Biochemist: The target is a DUF669 domain-containing protein from Negativicoccus succinicivorans: MEQAANWKQFANTPNGEQQVRELGWGDEITQDSNNFDPFENGIYMFTVKEYEKTRTRGNEKFPPCNMAKLTLELSDGQRNVRAFDNLVLRNDLEWKIGQFFLSLGMKKENERARIDFDGAIGKSGYVKVEKKAYTNRDGQTRWRNEITRYLAPNDKELLAFVKAAADNTNPPF

The starting binder is a nanobody: QLQLVESGGGLVQAGGSMRLSCAASRNIFFPLMGWHRQAPGKQRELVAKIFLIVAEYADSVKGRFTISRDNTKNTVYLQMNSLKVEDTAVYYCAAGNIFSGPAYWGQGTQVTVSS

Structure prediction before any mutation:
Amino acid sequence: MEQAANWKQFANTPNGEQQVRELGWGDEITQDSNNFDPFENGIYMFTVKEYEKTRTRGNEKFPPCNMAKLTLELSDGQRNVRAFDNLVLRNDLEWKIGQFFLSLGMKKENERARIDFDGAIGKSGYVKVEKKAYTNRDGQTRWRNEITRYLAPNDKELLAFVKAAADNTNPPF
Amino acid sequence: QLQLVESGGGLVQAGGSMRLSCAASRNIFFPLMGWHRQAPGKQRELVAKIFLIVAEYADSVKGRFTISRDNTKNTVYLQMNSLKVEDTAVYYCAAGNIFSGPAYWGQGTQVTVSS
């Protein structure tokens, strides 16, 4: 009967993650694996974990310029997967930077906003991702999630997704 | 741990106004937030919900109540105007993560409308 509190604590986590606790030396366990596989194509929550200020290498059309290397944590409410994305600070790519800040609630549609990656750390929003193959340095096929779009709060695909999910909460909204 | 904290309830005369607030204890964006209420001896009922920027209302409160949110503070509000005695209830804030798990609920705030 005392173990009911652990389930209640789990139910209160924002992502449905089990609350971290110490195991006793005689506790029973069930888990024998940890799933770090990339997510399938779809919409997921993301959290900004960190960023690094760096530069692009440049090419024959564009000289090197500032770039933010983002480390994101994707979630489906049960597990988390790291993902990475680069935001190039060039004015013809400003729209992607704006979409990123829109998705985090740090920008309003069609309004001016200051770039503030420090303020983005720890914030969450929604992204559309794809599962992509790549070849690692050992010649092995590996898979990763690539960000295809940061989703604004008025994004119609996101709205449809959220509305469908609302009927499936327990209890329903 | 995540907690939802309601505030703003109390006693108000019929025809009056009141604003409820609900804040999450962590800076986590919830796409689904809402207000429910439970009068004595009745089942909990939906009052208003907001999913992203779209609001929906129970028929009994349309035109009198307005739900809004401030995503920068992760806060949802319920502006209640033209209050009636039948609006008397405990009002509960709710927030949902759309992927899994239960909705999160606050502990409630009493609203009492006197004639």

Where do they meet?

Structural biologist: The target site includes strands bearing Tyr44, Met45 and Tyr126, a helical stretch from Leu158 to Ala166, and a tail ending at Phe173. All structures and binding effects here are predictions, not measurements. Numbering is sequential along each chain, without an antibody scheme. Each design mutates the template, meaning the best binder so far.

Biochemist: Take serine 100 to phenylalanine with proline 102 to valine, in CDR3. The originals only graze target Gln78 and Asn170. Is this a better binder?

Structural biologist: No, it is predicted to be on par, so the template stays. Phe100 meets target Met45 and Gly77, and Val102 reaches target Phe10, with no apparent net benefit.

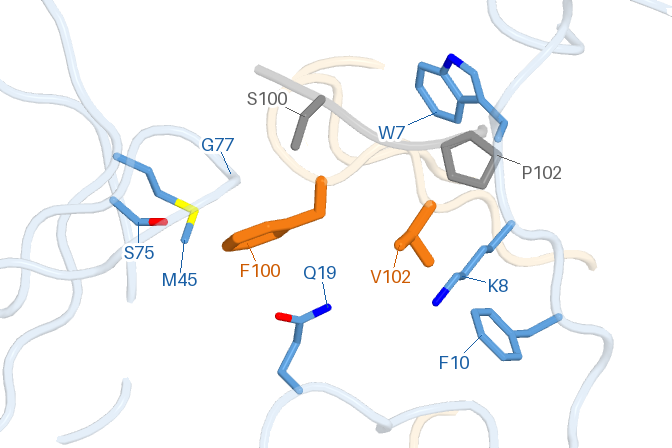
Serine 100 to phenylalanine and proline 102 to valine, with old side chains gray, new ones orange, and target residues including Phe10, Met45 and Gly77 blue. Here and below, any dashes link polar atoms that lie close in one sampled model; the discussion ignores those that don't recur across predictions.

Biochemist: Which way does affinity move with phenylalanine 30 to asparagine and glycine 96 to valine? Phe30, in CDR1, has no stable partner; Gly96, in CDR3, brushes target Phe173.

Structural biologist: Sharply upward in the prediction, making this the template. Val96 packs against target Thr169 and Phe173, and the binder shifts, bringing its Phe51 onto target Tyr126 and Leu158. Valine may fill a gap beside the tail, though either mutation could contribute.

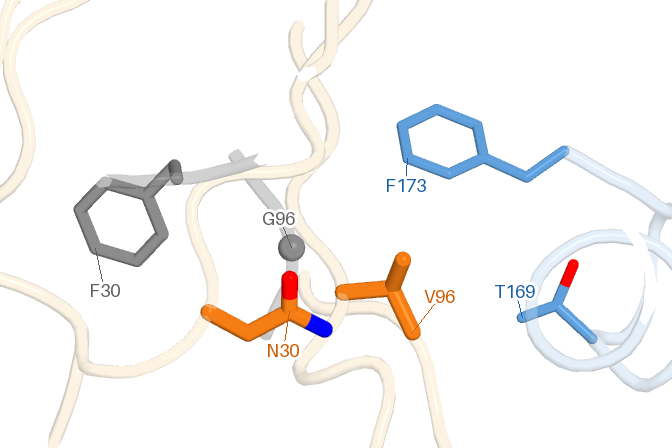
Glycine 96 to valine and phenylalanine 30 to asparagine, with target Thr169 and Phe173.

Biochemist: Should I prioritize phenylalanine 51 to valine with serine 100 to asparagine? Phe51, in CDR2, contacts target Tyr126, Leu158, Leu159 and Val162; Ser100 skims Gln78.

Structural biologist: No, predicted binding falls. Val51 keeps only target Val162, and Asn100 has no lasting contact. Valine is probably too short to span this hydrophobic patch.

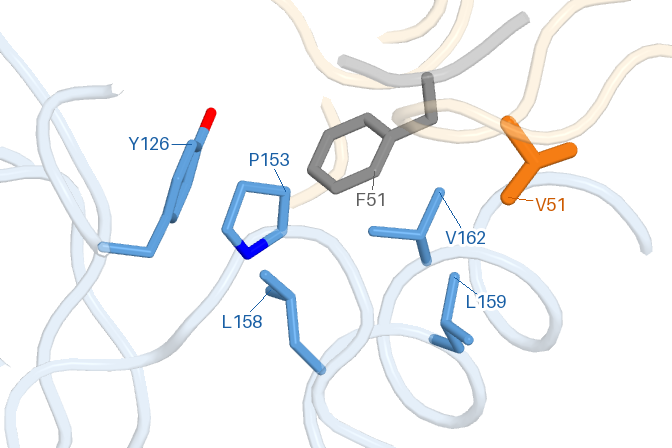
Phenylalanine 51 to valine, with target Tyr126, Leu158 and Val162.

Biochemist: True or false: phenylalanine 29 to tyrosine with alanine 94 to leucine weakens binding. Phe29 lies against target Met45 and Ser75 through Gly77, and Ala94 against Phe173.

Structural biologist: True, it is predicted to weaken. Tyr29 sits at target Ser124 instead, while binder Leu94 and His36 both lose target Phe173. Leucine may be too bulky to let the tail settle.

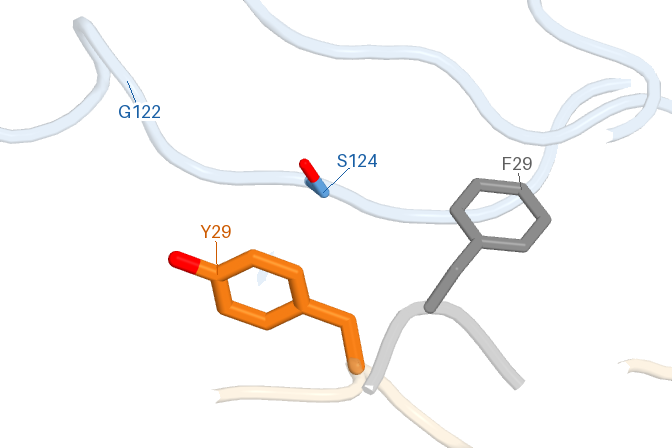
Phenylalanine 29 to tyrosine near target Gly122 and Ser124, with the old binder overlaid on the new pose.

Biochemist: True or false: with valine 54 to isoleucine and alanine 95 to tryptophan, binding falls short of the template's. Val54 touches target Asn154 and Leu159; Ala95 grazes Phe173.

Structural biologist: True, it is expected to bind less well. Ile54 retains only target Leu159, Trp95 finds no steady partner, and binder Phe51 and Leu52 lose target Tyr126. The added bulk may displace CDR2.

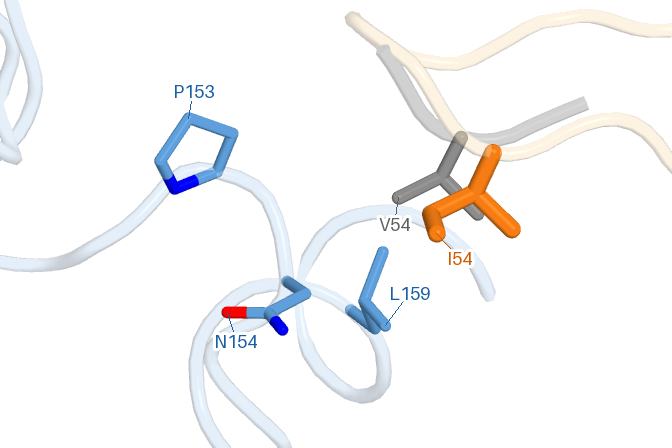
Valine 54 to isoleucine, with target Pro153, Asn154 and Leu159.

Biochemist: Does leucine 52 to glycine with phenylalanine 99 to valine make a better binder? Leu52 rests on target Tyr126 and Pro153; Phe99 on Tyr44, Met45, Asp76, Tyr126 and Phe161.

Structural biologist: No, a far poorer one by prediction. Gly52 hardly reaches the target, Val99 loses its aromatic partners, and the pose shifts. Shrinking both side chains likely removes important hydrophobic packing.

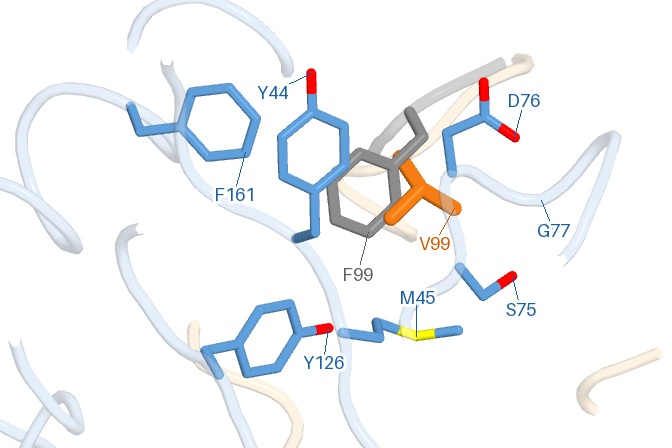
Phenylalanine 99 to valine, with target Tyr44, Met45, Tyr126 and Phe161.

Biochemist: Where does affinity go with phenylalanine 51 to leucine and isoleucine 53 to tyrosine? Phe51 bridges the target's Tyr126 and helix; Ile53 touches its Pro153.

Structural biologist: Downward, as modelled. Tyr53 keeps target Pro153, but Leu51 contacts only Val162 and Lys163 on the helix. Hydrophobicity without a flat ring may not sustain the bridge.

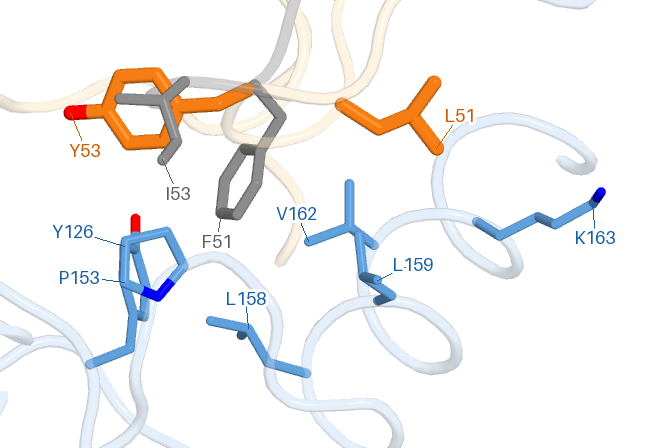
Phenylalanine 51 to leucine and isoleucine 53 to tyrosine, with target Tyr126, Pro153, Val162 and Lys163.

Biochemist: Is asparagine 97 to histidine with proline 102 to glutamine worth prioritizing? Asn97 brushes target Gly77, and Pro102 now has no stable contact.

Structural biologist: Yes, predicted binding rises, and this becomes the template. His97 only skims target Asp76 and Gly77, and Gln102 has no regular partner, so the contacts don't explain the gain.

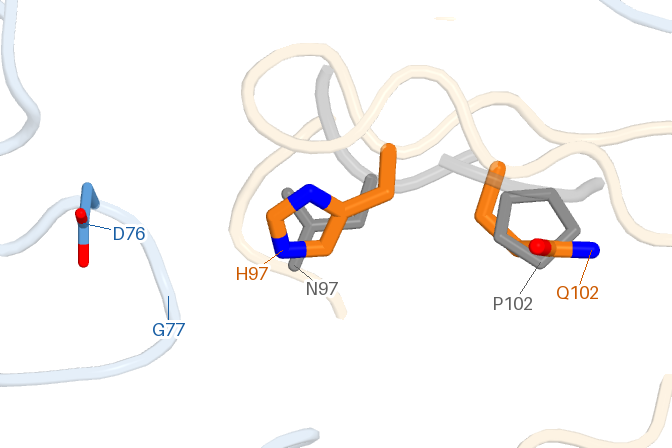
Asparagine 97 to histidine and proline 102 to glutamine, with target Asp76 and Gly77.

Biochemist: True or false: proline 31 to tyrosine, valine 54 to threonine and glutamine 102 to lysine together weaken binding. Only Val54 has steady partners, target Asn154 and Leu159.

Structural biologist: False, predicted binding is much stronger, and all three enter the template. Thr54 keeps target Leu159, while Tyr31 and Lys102 make no lasting contact. Binder Phe29 gains target Ser124, Gly125 and Tyr126. Removing proline might let CDR1 resettle, but no mutation is isolated here.

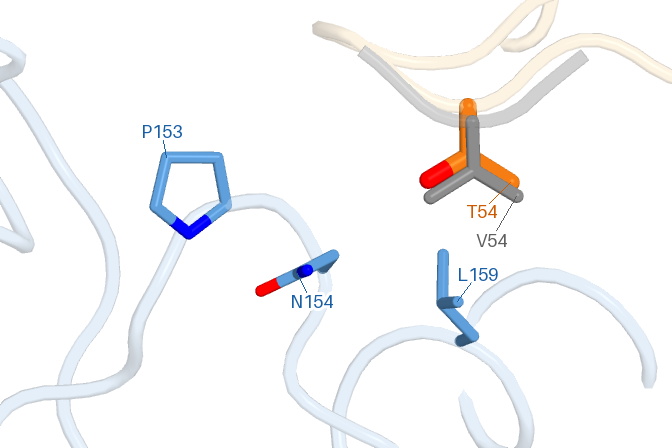
Valine 54 to threonine, with target Pro153, Asn154 and Leu159.

Biochemist: True or false: with valine 96 to isoleucine and alanine 103 to serine, it no longer binds as well. Val96 contacts target Ala166, Thr169 and Phe173; Ala103 grazes Thr169.

Structural biologist: False, computed binding is about equal, and the template stays. Ile96 adds target Ala165, and Ser103 remains peripheral. There seems to be room for another carbon at 96, with little reward.

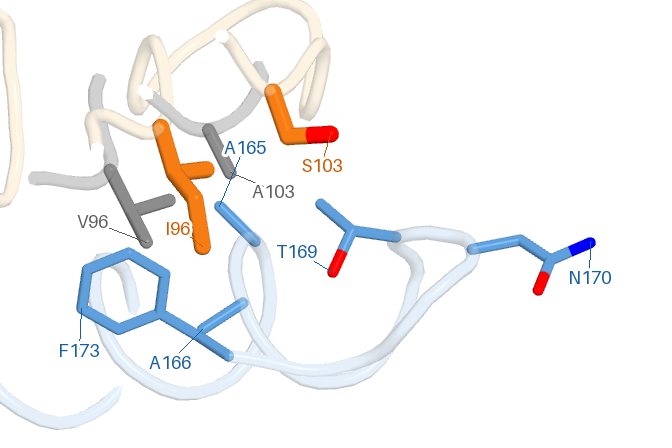
Valine 96 to isoleucine and alanine 103 to serine, with target Ala165, Thr169 and Phe173.

Biochemist: Is the binder better with leucine 52 to methionine and isoleucine 53 to histidine? Leu52 meets target Tyr126 and Pro153; Ile53 meets Pro153 and Asn154.

Structural biologist: No, the prediction is a tie, so neither is kept. Met52 holds the same partners, and His53 retains target Pro153. Methionine plausibly supplies nonpolar bulk much like leucine's.

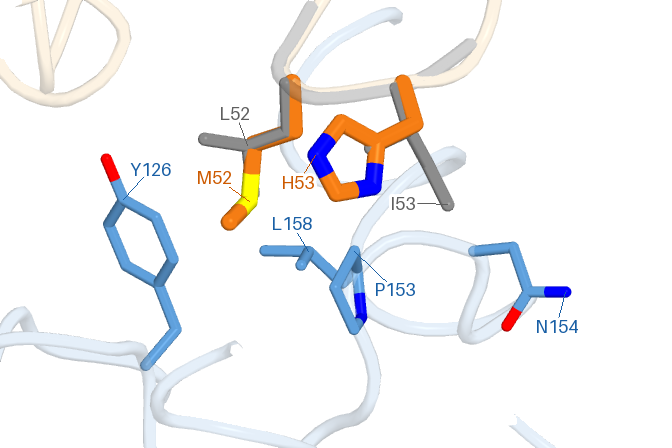
Leucine 52 to methionine and isoleucine 53 to histidine, with target Tyr126, Pro153 and Asn154.

Biochemist: How does affinity shift with valine 96 to alanine and phenylalanine 99 to arginine? Val96 contacts the target's helix and tail, and Phe99 its aromatic cluster of Tyr44, Tyr126 and Phe161.

Structural biologist: It is predicted to drop steeply. Ala96 keeps only target Phe173. Arg99 hydrogen-bonds to the backbone of target Ile43 but loses Met45, Tyr126 and Phe161. A charged group probably suits that largely nonpolar surface poorly.

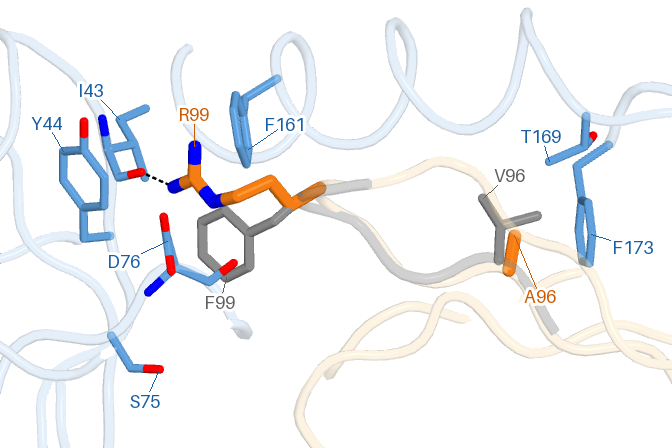
Phenylalanine 99 to arginine and valine 96 to alanine, with target Ile43, Tyr44, Phe161 and Phe173.

Biochemist: Starting from those same contacts, should I prioritize valine 96 to leucine with phenylalanine 99 to leucine?

Structural biologist: No, modelled binding falls. Leu96 adds target Ala165, but Leu99 loses target Tyr44 and Met45. Leucine apparently covers only part of the surface that the ring reaches.

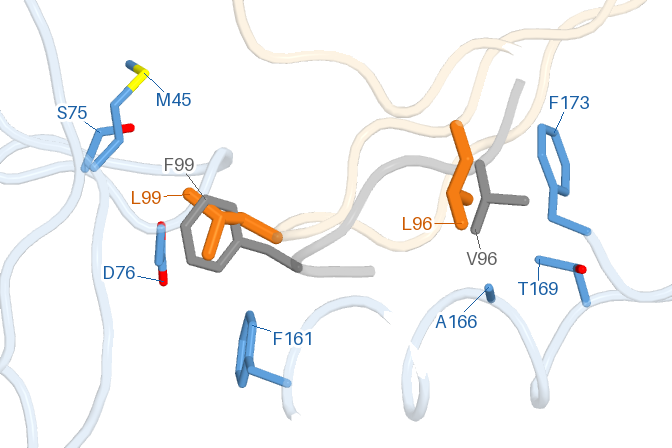
Phenylalanine 99 to leucine and valine 96 to leucine, with target Met45, Phe161 and Phe173.

Biochemist: True or false: arginine 26 to glutamine, phenylalanine 29 to tyrosine and phenylalanine 51 to methionine make a weaker binder. Arg26 grazes target Glu17; Phe29 covers Met45 and Ser124 through Tyr126; Phe51 contacts Tyr126, Leu158 and Val162.

Structural biologist: True, far weaker in the prediction. Gln26 brushes target Gly16. Tyr29 gains a hydrogen bond to target Ser124's backbone but loses Gly125, and Met51 loses target Leu158. Poorer packing may outweigh the new bond.

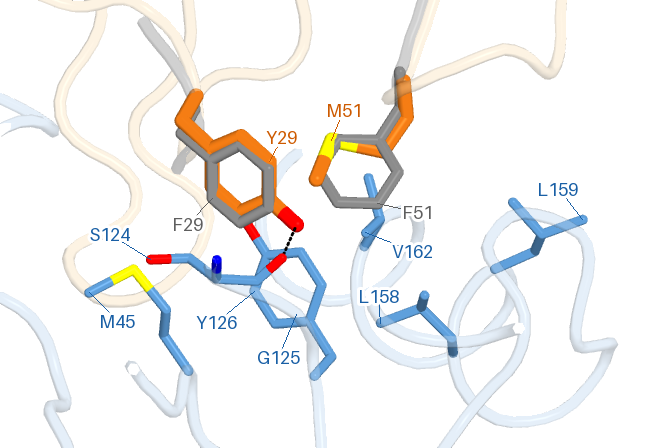
Phenylalanine 29 to tyrosine and phenylalanine 51 to methionine, with target Ser124, Tyr126 and Leu158.

Biochemist: True or false: phenylalanine 51 to arginine with leucine 52 to isoleucine leaves binding below the template's. Both originals lean on target Tyr126.

Structural biologist: True, predicted binding is far below it. Arg51 leaves target Tyr126 and Leu158 and hydrogen-bonds to Leu159's backbone, while Ile52 adds target Leu158 and Val162. Positive charge on this hydrophobic patch, beside target Lys163, is probably costly.

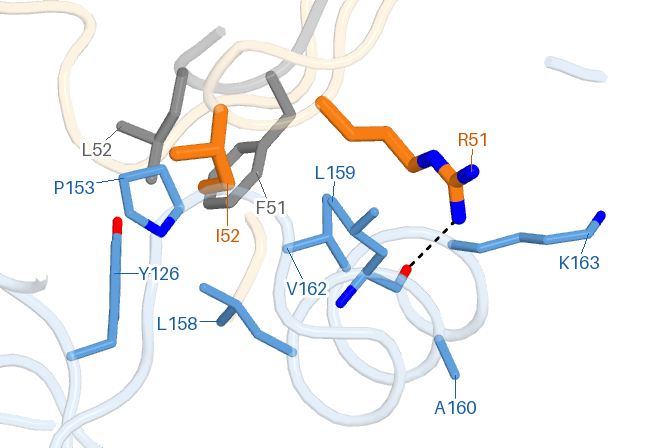
Phenylalanine 51 to arginine and leucine 52 to isoleucine, with target Tyr126, Leu159 and Lys163.

Biochemist: Does phenylalanine 51 to tryptophan with threonine 54 to isoleucine improve the binder? Phe51 spans the target's Tyr126 and helix; Thr54 touches its Leu159.

Structural biologist: No, it is predicted to be poorer. Trp51 keeps the same partners, and Ile54 gains target Asn154 as binder Ile53 loses it. These contacts leave the decline unexplained.

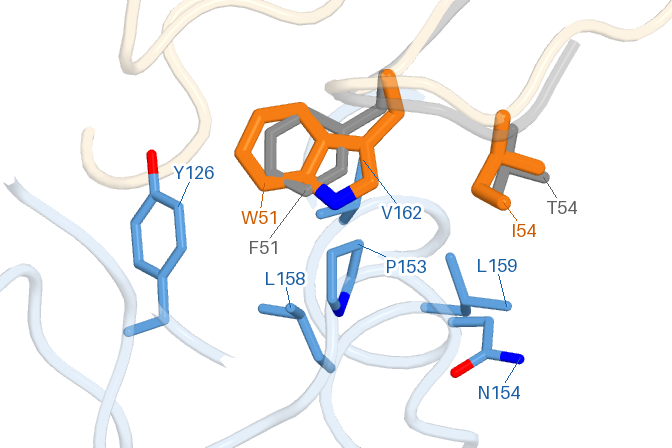
Phenylalanine 51 to tryptophan and threonine 54 to isoleucine, with target Tyr126, Asn154 and Val162.

Biochemist: Which way does affinity go with asparagine 30 to serine and alanine 103 to serine? Asn30 now touches target Met45 and hydrogen-bonds to Tyr126; Ala103 skims Thr169.

Structural biologist: Neither way, by prediction, so the template stands. Ser30 loses target Met45 but keeps the hydrogen bond, and Ser103 stays marginal. A small polar residue seems sufficient at 30.

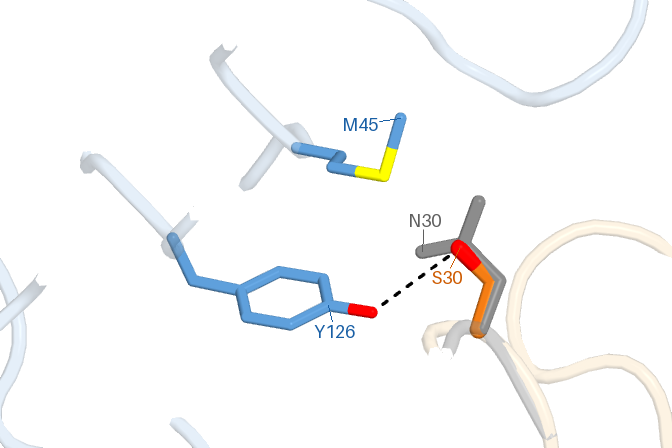
Asparagine 30 to serine, with target Met45 and Tyr126.

Biochemist: Should I prioritize phenylalanine 51 to methionine with leucine 52 to tyrosine? The originals share target Tyr126, with Phe51 also on the helix and Leu52 on Pro153.

Structural biologist: No, expected binding falls. Tyr52 hydrogen-bonds to the target backbone at Ser103, Leu104, Gly105 and Ser124, but Met51 again misses target Leu158. Those polar contacts apparently cannot offset losing the ring at 51.

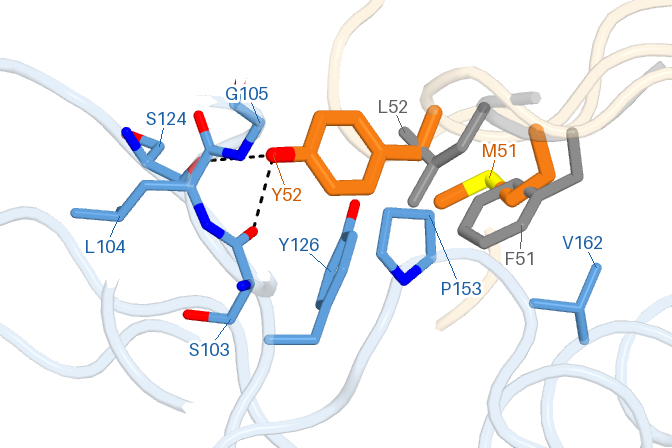
Leucine 52 to tyrosine and phenylalanine 51 to methionine, with target Ser103, Ser124, Tyr126 and Val162.

Biochemist: Which design is best overall?

Structural biologist: The template carrying Asn30, Tyr31, Thr54, Val96, His97 and Lys102, predicted to bind far better than the start, with a confidently modelled interface: QLQLVESGGGLVQAGGSMRLSCAASRNIFNYLMGWHRQAPGKQRELVAKIFLITAEYADSVKGRFTISRDNTKNTVYLQMNSLKVEDTAVYYCAAVHIFSGKAYWGQGTQVTVSS

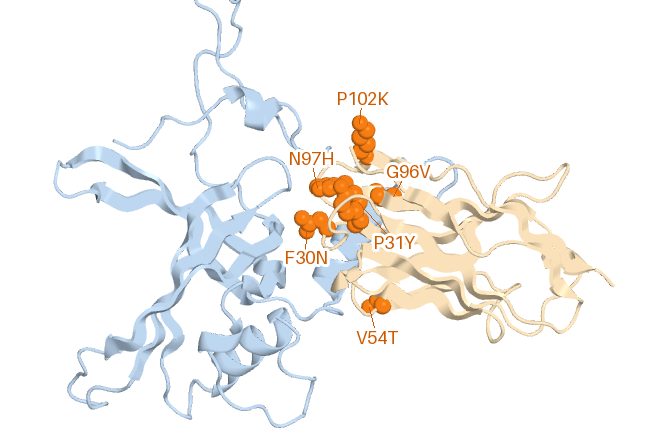
The final complex, with the target pale blue, the binder pale orange, and side chains that differ from the start as orange spheres.

Biochemist: So what does this target want from a binder?

Structural biologist: The predictions favor hydrophobic packing around target Tyr126, with phenylalanine at binder positions 29, 51 and 99, supported by Ile98 and leucine or methionine at 52. At 30, they favor a small polar residue that hydrogen-bonds to that tyrosine. Against target Phe173, they favor valine or isoleucine at 96 and a small Ala94, while binder framework residues, including His36 and Leu46, cradle the tail.

Because the mutations come in groups, individual preferences are inferences. Still, the predictions argue against shrinking or charging 51 and 99, glycine at 52, tyrosine at 29, isoleucine at 54, and bulk at 94 or 95. They favor preserving the fit of the phenylalanine rings over trading it for extra hydrogen bonds.